# Reshaping a nanobody against an ArsR family regulator

A glutamate on a loop, with histidines and arginines for neighbours, marks this binding site on an ArsR family transcriptional regulator from Desulfobulbaceae. The binder is a 121-residue nanobody.

Target sequence: MRIYDLVMKDIADILKGLSEEVRLRLLLLLHRHGELCVCELIGALGLPQSTISRHLAYLKHSGWVTGSRRGAWMHYRLAPNPEPLRREILSALAGEAKNRAEVQQDEVNLALYLQNKTNQERCR

Starting nanobody: EVQLVESGGGLVQPGGSLRLSCAASGRTSSLLSMGWFRQAPGKGRELVASINTGNGATYYPDSVEGRFTISRDNAKRMVYLQMNSLRAEDTAVYYCAARGYDPSGNLIIYWGQGTQVTVSS

Predicted structure:
């Protein structure tokens, strides 16, 4: 049984997870692609591994994503069975962001990274 | 393994429509997302549509937004790309792609062999 009894502090904490451009971009990629490893997220955003990992850790602790280790790299996905508020917010963000230049560039960079993966060893 | 086979490419006039199909076989239940890439002569591959196999979320770049639609038929293990209002710049080889885990647990992308779409001016 799932019961979502959110108080205003919980709502504020959910929104705080989203108050950073890098975290929004990470969530949107995971929303569209399912599960991605840290190396793929680095390739998409073009940011240092330490920056990407810090923001993923924040998203994990704030309930937006879950992680699992596969080989040398952590893999991340959206947390399963989210509260209705999280689903509604993410849907709205995805709609607003679909034509934004930053989101388009992240998708281009991710696609370039993925098509070259056999030449660059898989996420190891 | 996962095998992807595209079909439906061909020659079409500007303003016309075409529907590409991608048949997926093998271990398809572990796929995380599927999509279509295209490659014009002398250019790299670019993503033109993707769909998350879990939640159904889609993505399209600006160049095709409003003209192309990706859809999936889980029962038939098919992914489609409906292309409307085609333009000369849409001429390319179109590849079906899928992301998922290989038998060793590595996250990889599977590629089809591609199907040619030519929009004649």
């Amino acid at each position: 049984m799932r019961i979502y009894d959110l108080v205003m502090k919980d709502i504020a904490d959910i929104l705080k997870g989203l108050s950073e451009e890098v975290r929004l971009r990470l969530l949107l990629l995971l929303h569209r692609h399912g599960e991605l490893c840290v190396c793929e997220l680095i390739g998409a955003l073009g940011l240092p591994q330490s920056t990407i990992s810090r923001h993923l850790a924040y998203l994990k602790h704030s309930g937006w994503v879950t992680g699992s280790r596969r080989g040398a790299w952590m893999h991340y996905r959206l947390a399963p069975n989210p509260e209705p508020l999280r689903r509604e917010i993410l849907s709205a963000l995805a709609g607003e962001a679909k034509n934004r230049a930053e989101v388009q560039q992240d998708e281009v960079n991710l696609a370039l990274y993925l098509q070259n993966k056999t030449n660059q060893e898989r996420c190891r | 393994e996962v095998q992807l086979v595209e079909s439906g490419g061909g020659l079409v006039q500007p303003g016309g429509s075409l529907r590409l199909s991608c048949a997926a076989s093998g271990r398809t239940s572990s796929l995380l997302s599927m999509g279509w890439f295209r490659q014009a002569p002398g250019k790299g591959r670019e993503l033109v549509a993707s769909i998350n196999t879990g939640n159904g979320a889609t993505y399209y770049p600006d160049s095709v937004e409003g003209r192309f639609t990706i859809s999936r038929d889980n029962a038939k293990r098919m992914v489609y790309l409906q292309m409307n209002s085609l333009r000369a710049e849409d001429t390319a080889v179109y590849y079906c792609a899928a992301r998922g885990y290989d038998p060793s647990g590595n996250l990889i992308i599977y590629w089809g062999q591609g199907t040619q779409v030519t929009v004649s001016s």

All structures and binding outcomes here are computed predictions, not measurements. Numbering runs sequentially along each chain and follows no antibody scheme. Each variant is built on, and compared with, the working design, meaning the best so far.

## 1. p.Leu107Phe

The binder's Leu107, in CDR3, rests against target His75, and its backbone hydrogen-bonds to target Lys117. In the p.Leu107Phe variant, predicted recognition of the target is poorer than in the working design. No reliable pose emerges, so crowding by the larger ring is only a guess. Leucine stays.

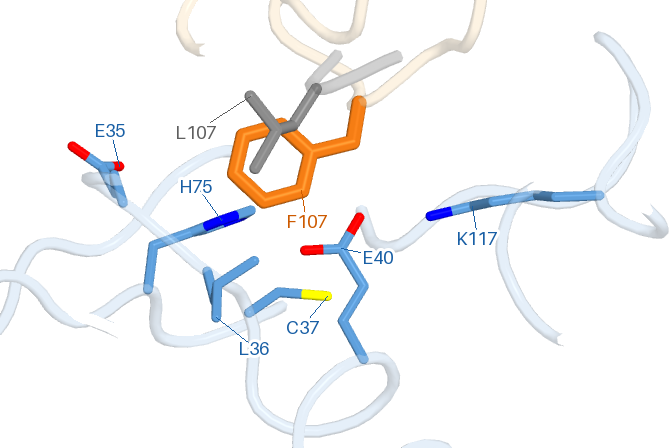
The p.Leu107Phe replacement, old side chain gray and new orange, with target residues including His75 and Lys117 in blue. Dashes in these pictures mark polar contacts in a single prediction; the text follows the consensus of the predictions, so the two can differ.

## 2. p.Ile109Leu

Ile109 of CDR3 lies against Leu114 on a target helix. Of the working design and this variant, the better predicted binder is the variant, by far. Leu109 reaches both Leu114 and Gln115, while a hydrogen bond to target Gln104 passes from binder Asp62 to the backbone of binder Tyr60. Moving the side-chain branch outward probably improves the fit to the helix. The replacement is carried forward.

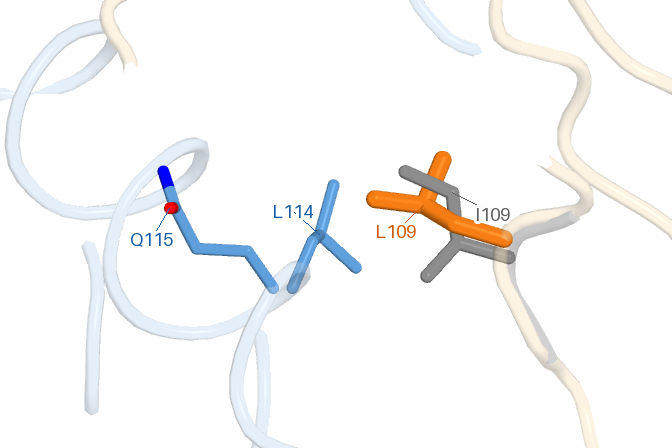
The p.Ile109Leu replacement beside target Leu114 and Gln115.

## 3. p.Arg99Lys

Arg99 of CDR3 hydrogen-bonds to the target backbone at His33 and Glu35, forms a salt bridge with Glu40 and leans on Leu114. The model reports greatly impaired binding for p.Arg99Lys, with no dependable pose. Lysine keeps the charge but probably cannot match the spread of hydrogen-bond donors on arginine's guanidinium group. Arginine remains.

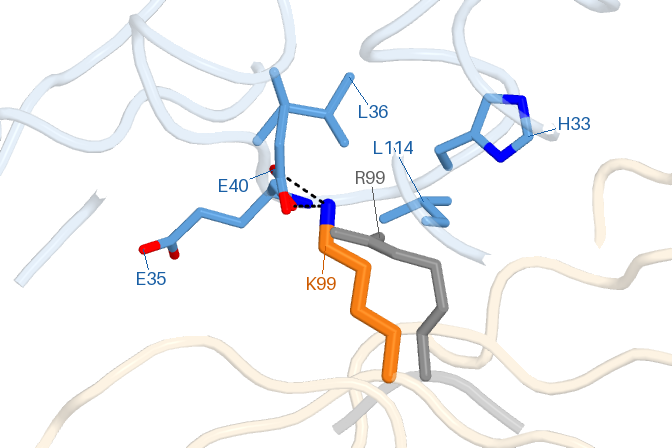
The p.Arg99Lys replacement with target His33, Glu35 and Glu40.

## 4. p.Ile51Leu

Ile51 of CDR2 only grazes target Arg32. Where p.Ile51Leu is made, predicted affinity slips. Leucine grazes the same residue, but binder Asp62 stops touching target Gln104. The local contacts do not explain the loss, which may be indirect. Isoleucine is retained.

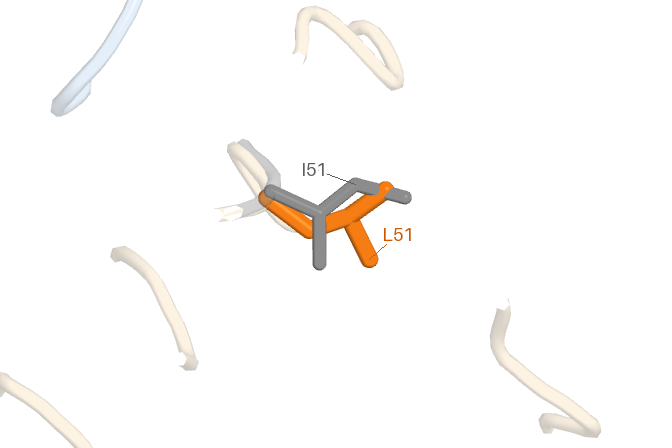
The p.Ile51Leu replacement, with no target residue near enough to draw.

## 5. p.Arg99Glu/p.Gly105Lys

Binder Arg99 pairs with target Glu40, while Gly105, also in CDR3, has no lasting target contact. Together the replacements yield a far looser predicted binder, which cannot be placed with confidence. Glutamate would plausibly repel Glu40, although the lysine may contribute too. Neither is kept.

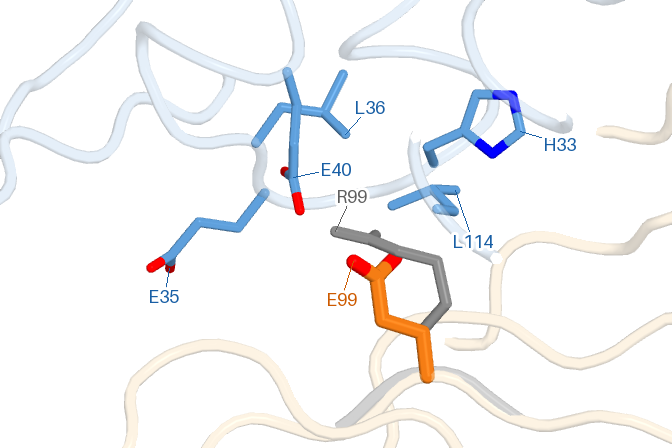
The p.Arg99Glu replacement, overlaid on the earlier pose, near target His33, Glu35 and Glu40.

## 6. p.Thr58Val/p.Gly105Ala

Thr58 of CDR2 brushes target Arg32, and binder Gly105 has no steady partner. This pair is predicted to be strongly unfavorable for binding. The pose is uncertain, and such sparse starting contacts explain neither the loss nor which replacement causes it. Both are dropped.

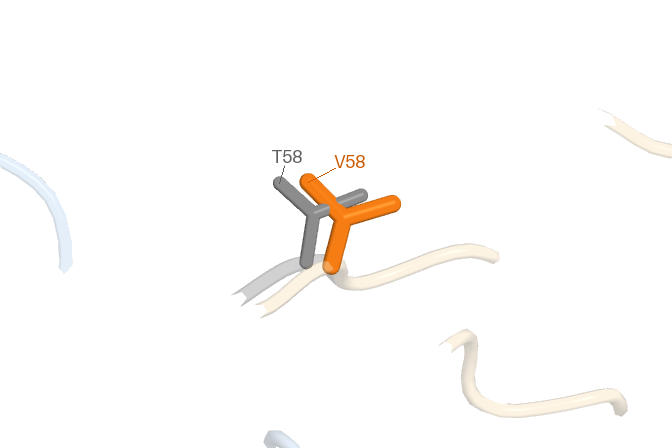
The p.Thr58Val replacement, with no target residue in drawing range.

## 7. p.Leu109Gly

Binder Leu109 covers target Leu114 and Gln115. In the p.Leu109Gly variant, modelled recognition is much poorer than in the working design. No trustworthy pose results, presumably because removing the side chain leaves a gap against the helix. Leucine holds its place.

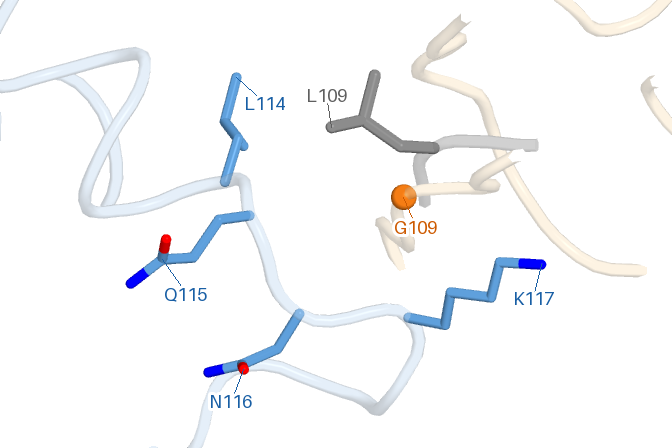
The p.Leu109Gly replacement facing target Leu114 through Lys117.

## 8. p.Arg99Asn/p.Tyr101Lys

Binder Arg99 grips the target loop and Glu40, while Tyr101 of CDR3 touches and hydrogen-bonds to target Glu35, Arg70 and His75. Between this variant and the working design, the prediction heavily favors the working design. The new contacts are unresolved. Asparagine, short and neutral, seems unable to do arginine's job, though the two effects are not separated here. The pair is discarded.

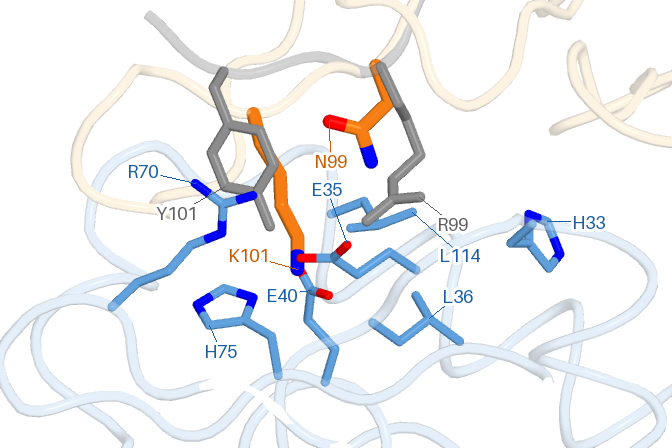
The p.Arg99Asn/p.Tyr101Lys replacements, overlaid on the earlier pose, with target Glu35, Glu40, Arg70 and His75.

## 9. p.Ser33Gln/p.Arg99Gln

Ser33 of CDR1 skims target Arg32 and His33, near the backbone held by binder Arg99. The model returns severely impaired binding for this pair and no settled pose. Glutamine can donate hydrogen bonds but offers target Glu40 no countercharge. Losing arginine is the likely cause, although added bulk at binder position 33 could also matter. The working design stands.

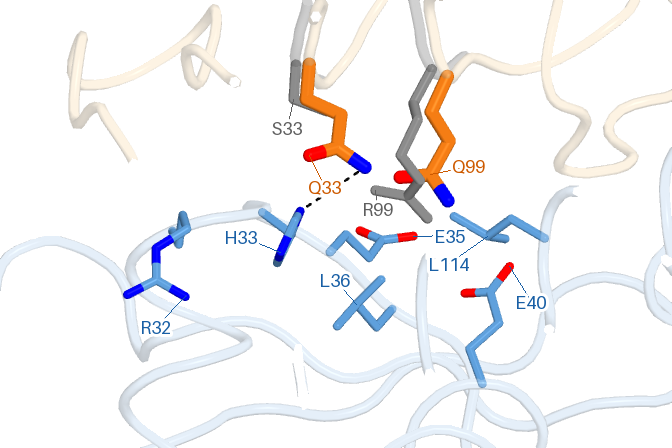
The p.Ser33Gln/p.Arg99Gln replacements near target Arg32, His33, Glu35 and Glu40.

## 10. p.Thr58Tyr

Binder Thr58 makes only glancing contact with target Arg32. With p.Thr58Tyr, computed affinity climbs. Tyrosine's contact is just as marginal, so the contacts leave the gain unexplained; the ring may help support CDR2. Tyr58 joins the working design.

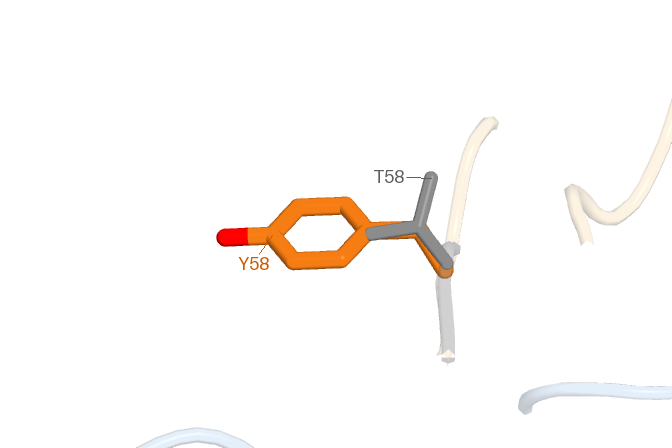
The p.Thr58Tyr replacement, with no target residue close enough to show.

## 11. p.Tyr58Leu

The binder's new Tyr58 sits at the edge of contact with target Arg32. Applying p.Tyr58Leu yields a looser predicted binder. Leucine brushes Arg32 too, which suggests that tyrosine offers something beyond this contact or simple hydrophobicity. Tyrosine stays.

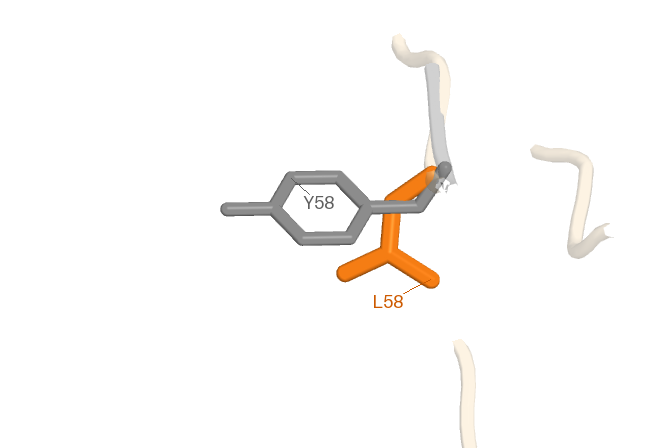
The p.Tyr58Leu replacement, with no target residue in range.

## 12. p.Gly105Asn

Binder Gly105 now just reaches target Arg70. The p.Gly105Asn replacement is predicted to be roughly neutral for binding. Asparagine adds a hydrogen bond to Arg70, but the cost of shedding water and ordering the side chain may cancel its value. Glycine is retained.

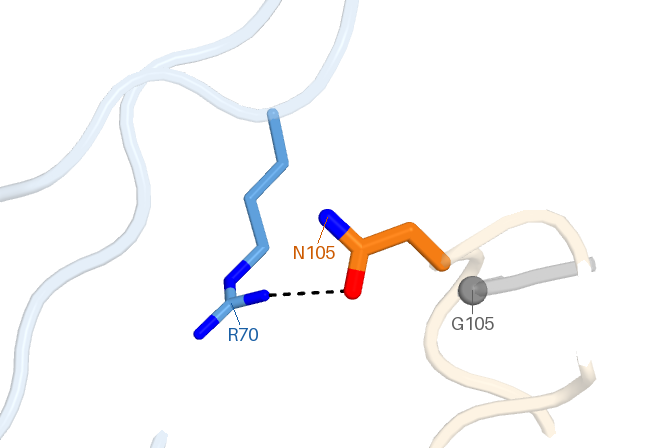
The p.Gly105Asn replacement beside target Arg70.

## 13. p.Leu32Tyr/p.Tyr101Asp

Leu32 of CDR1 rests on target Glu35, and binder Tyr101 touches and hydrogen-bonds to Glu35 and Arg70. In this variant, predicted recognition falls far below that of the working design, without a credible pose. Aspartate may repel Glu35, and the new tyrosine may crowd it. Neither is carried forward.

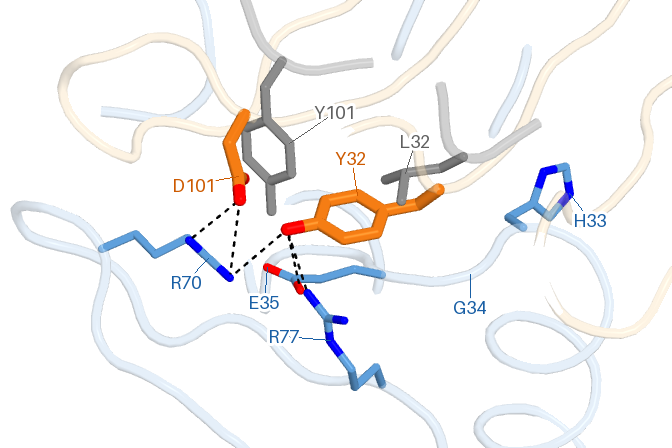
The p.Leu32Tyr/p.Tyr101Asp replacements around target Glu35, Arg70 and Arg77.

## 14. p.Tyr59Gly/p.Tyr101Leu

Tyr59 of CDR2 lies across target Arg32, Gln104 and Glu107, hydrogen-bonding to Gln104, while binder Tyr101 engages target Glu35 and Arg70. Of the two designs, the working design is expected to bind much better. The variant has no reliable placement. Both replacements remove a ring and a hydrogen-bonding hydroxyl, so either could be responsible. Both are set aside.

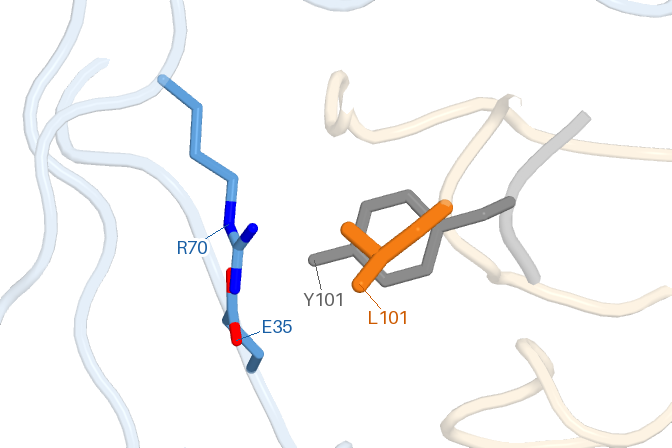
The p.Tyr101Leu replacement with target Glu35 and Arg70.

## 15. p.Tyr101Lys/p.Asn106Leu

Binder Tyr101 hydrogen-bonds to target Glu35 and Arg70, whereas Asn106 of CDR3 scarcely meets target Arg122. For this pair, the model indicates improved binding.

Lys101 forms a salt bridge with Glu35, despite the nearby positive charges of target Arg70 and Arg77. Leu106 settles against target Arg70 and Arg124, and binder Leu107 gains contact with target Leu36. The ion pair and added packing plausibly outweigh the repulsion, though neither replacement can be credited alone. Lys101 also appears in variant 8, which points to the missing Arg99 as the problem there. Both replacements are adopted.

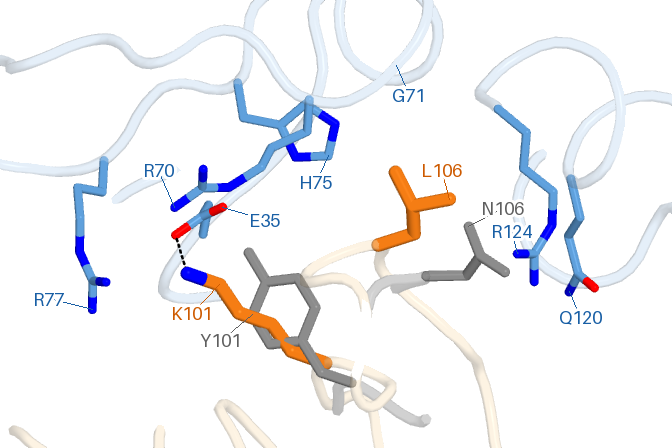
The p.Tyr101Lys/p.Asn106Leu replacements among target Glu35, Arg70, Arg77 and Arg124.

## 16. p.Leu32Gln/p.Tyr58Ile

Binder Leu32 touches target Glu35, and the backbone of binder Tyr58 now hydrogen-bonds to target Arg32. Where both are replaced, predicted affinity drops steeply and the pose becomes uncertain. Losing tyrosine probably costs something, as in variant 11, but polar glutamine may also disturb the packing. The working design is unchanged.

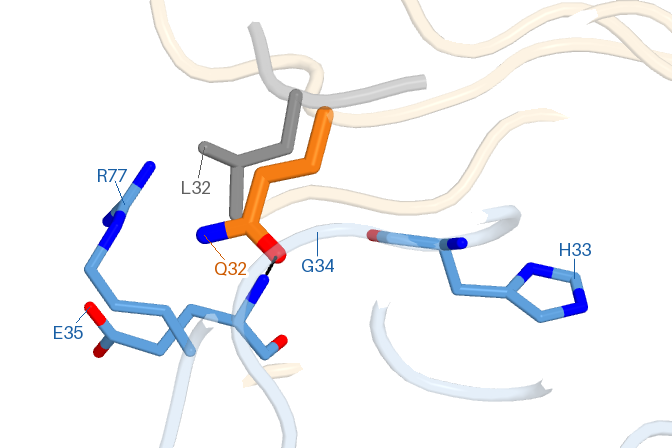
The p.Leu32Gln replacement near target His33, Gly34, Glu35 and Arg77.

## 17. p.Tyr59Leu/p.Leu107Tyr

Binder Tyr59 hydrogen-bonds to target Gln104 and contacts Glu107, while binder Leu107 nestles among target Glu35, Leu36 and His75. The combination is computed to be highly unfavorable for binding, and no convincing pose is found. A ring at position 107 may be too bulky, echoing variant 1, though losing Tyr59 could matter as much. Neither replacement is kept.

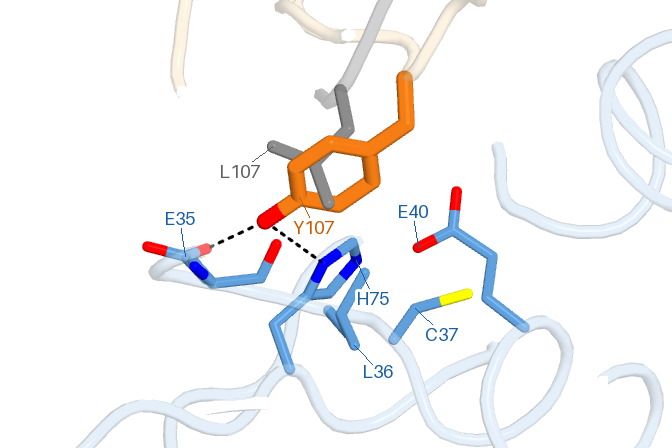
The p.Leu107Tyr replacement with target Glu35, Leu36 and His75.

## What the target wants

The best design overall is variant 15, which carries p.Thr58Tyr/p.Tyr101Lys/p.Asn106Leu/p.Ile109Leu. It is predicted to bind far better than the starting nanobody, with a confidently modelled interface.

Final sequence: EVQLVESGGGLVQPGGSLRLSCAASGRTSSLLSMGWFRQAPGKGRELVASINTGNGAYYYPDSVEGRFTISRDNAKRMVYLQMNSLRAEDTAVYYCAARGKDPSGLLILYWGQGTQVTVSS

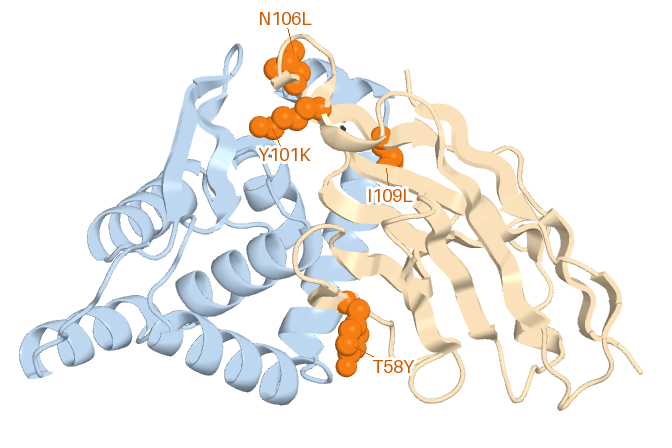
The final complex, target pale blue and binder pale orange, with side chains that differ from the start as orange spheres.

The predictions favor arginine at binder position 99, where it engages both the target's loop backbone and Glu40. Every variant lacking it fares much worse, even with lysine in its place. They also favor leucine at 109, against target Leu114, and at 107, beside target Leu36 and His75. Binder Lys101 and Leu106 are favored as a pair, offering a countercharge to target Glu35 and nonpolar contact to the neighbouring arginines.

In CDR2, tyrosine at 58 and isoleucine at 51 are preferred for reasons the contacts leave unclear. Binder Leu32 and Tyr59 look worth preserving, although both are only ever replaced alongside another residue. The predictions argue against an aromatic ring at 107, against removing the side chain at 109 and, less directly, against acidic residues at 99 or 101, where they would face the target's glutamates.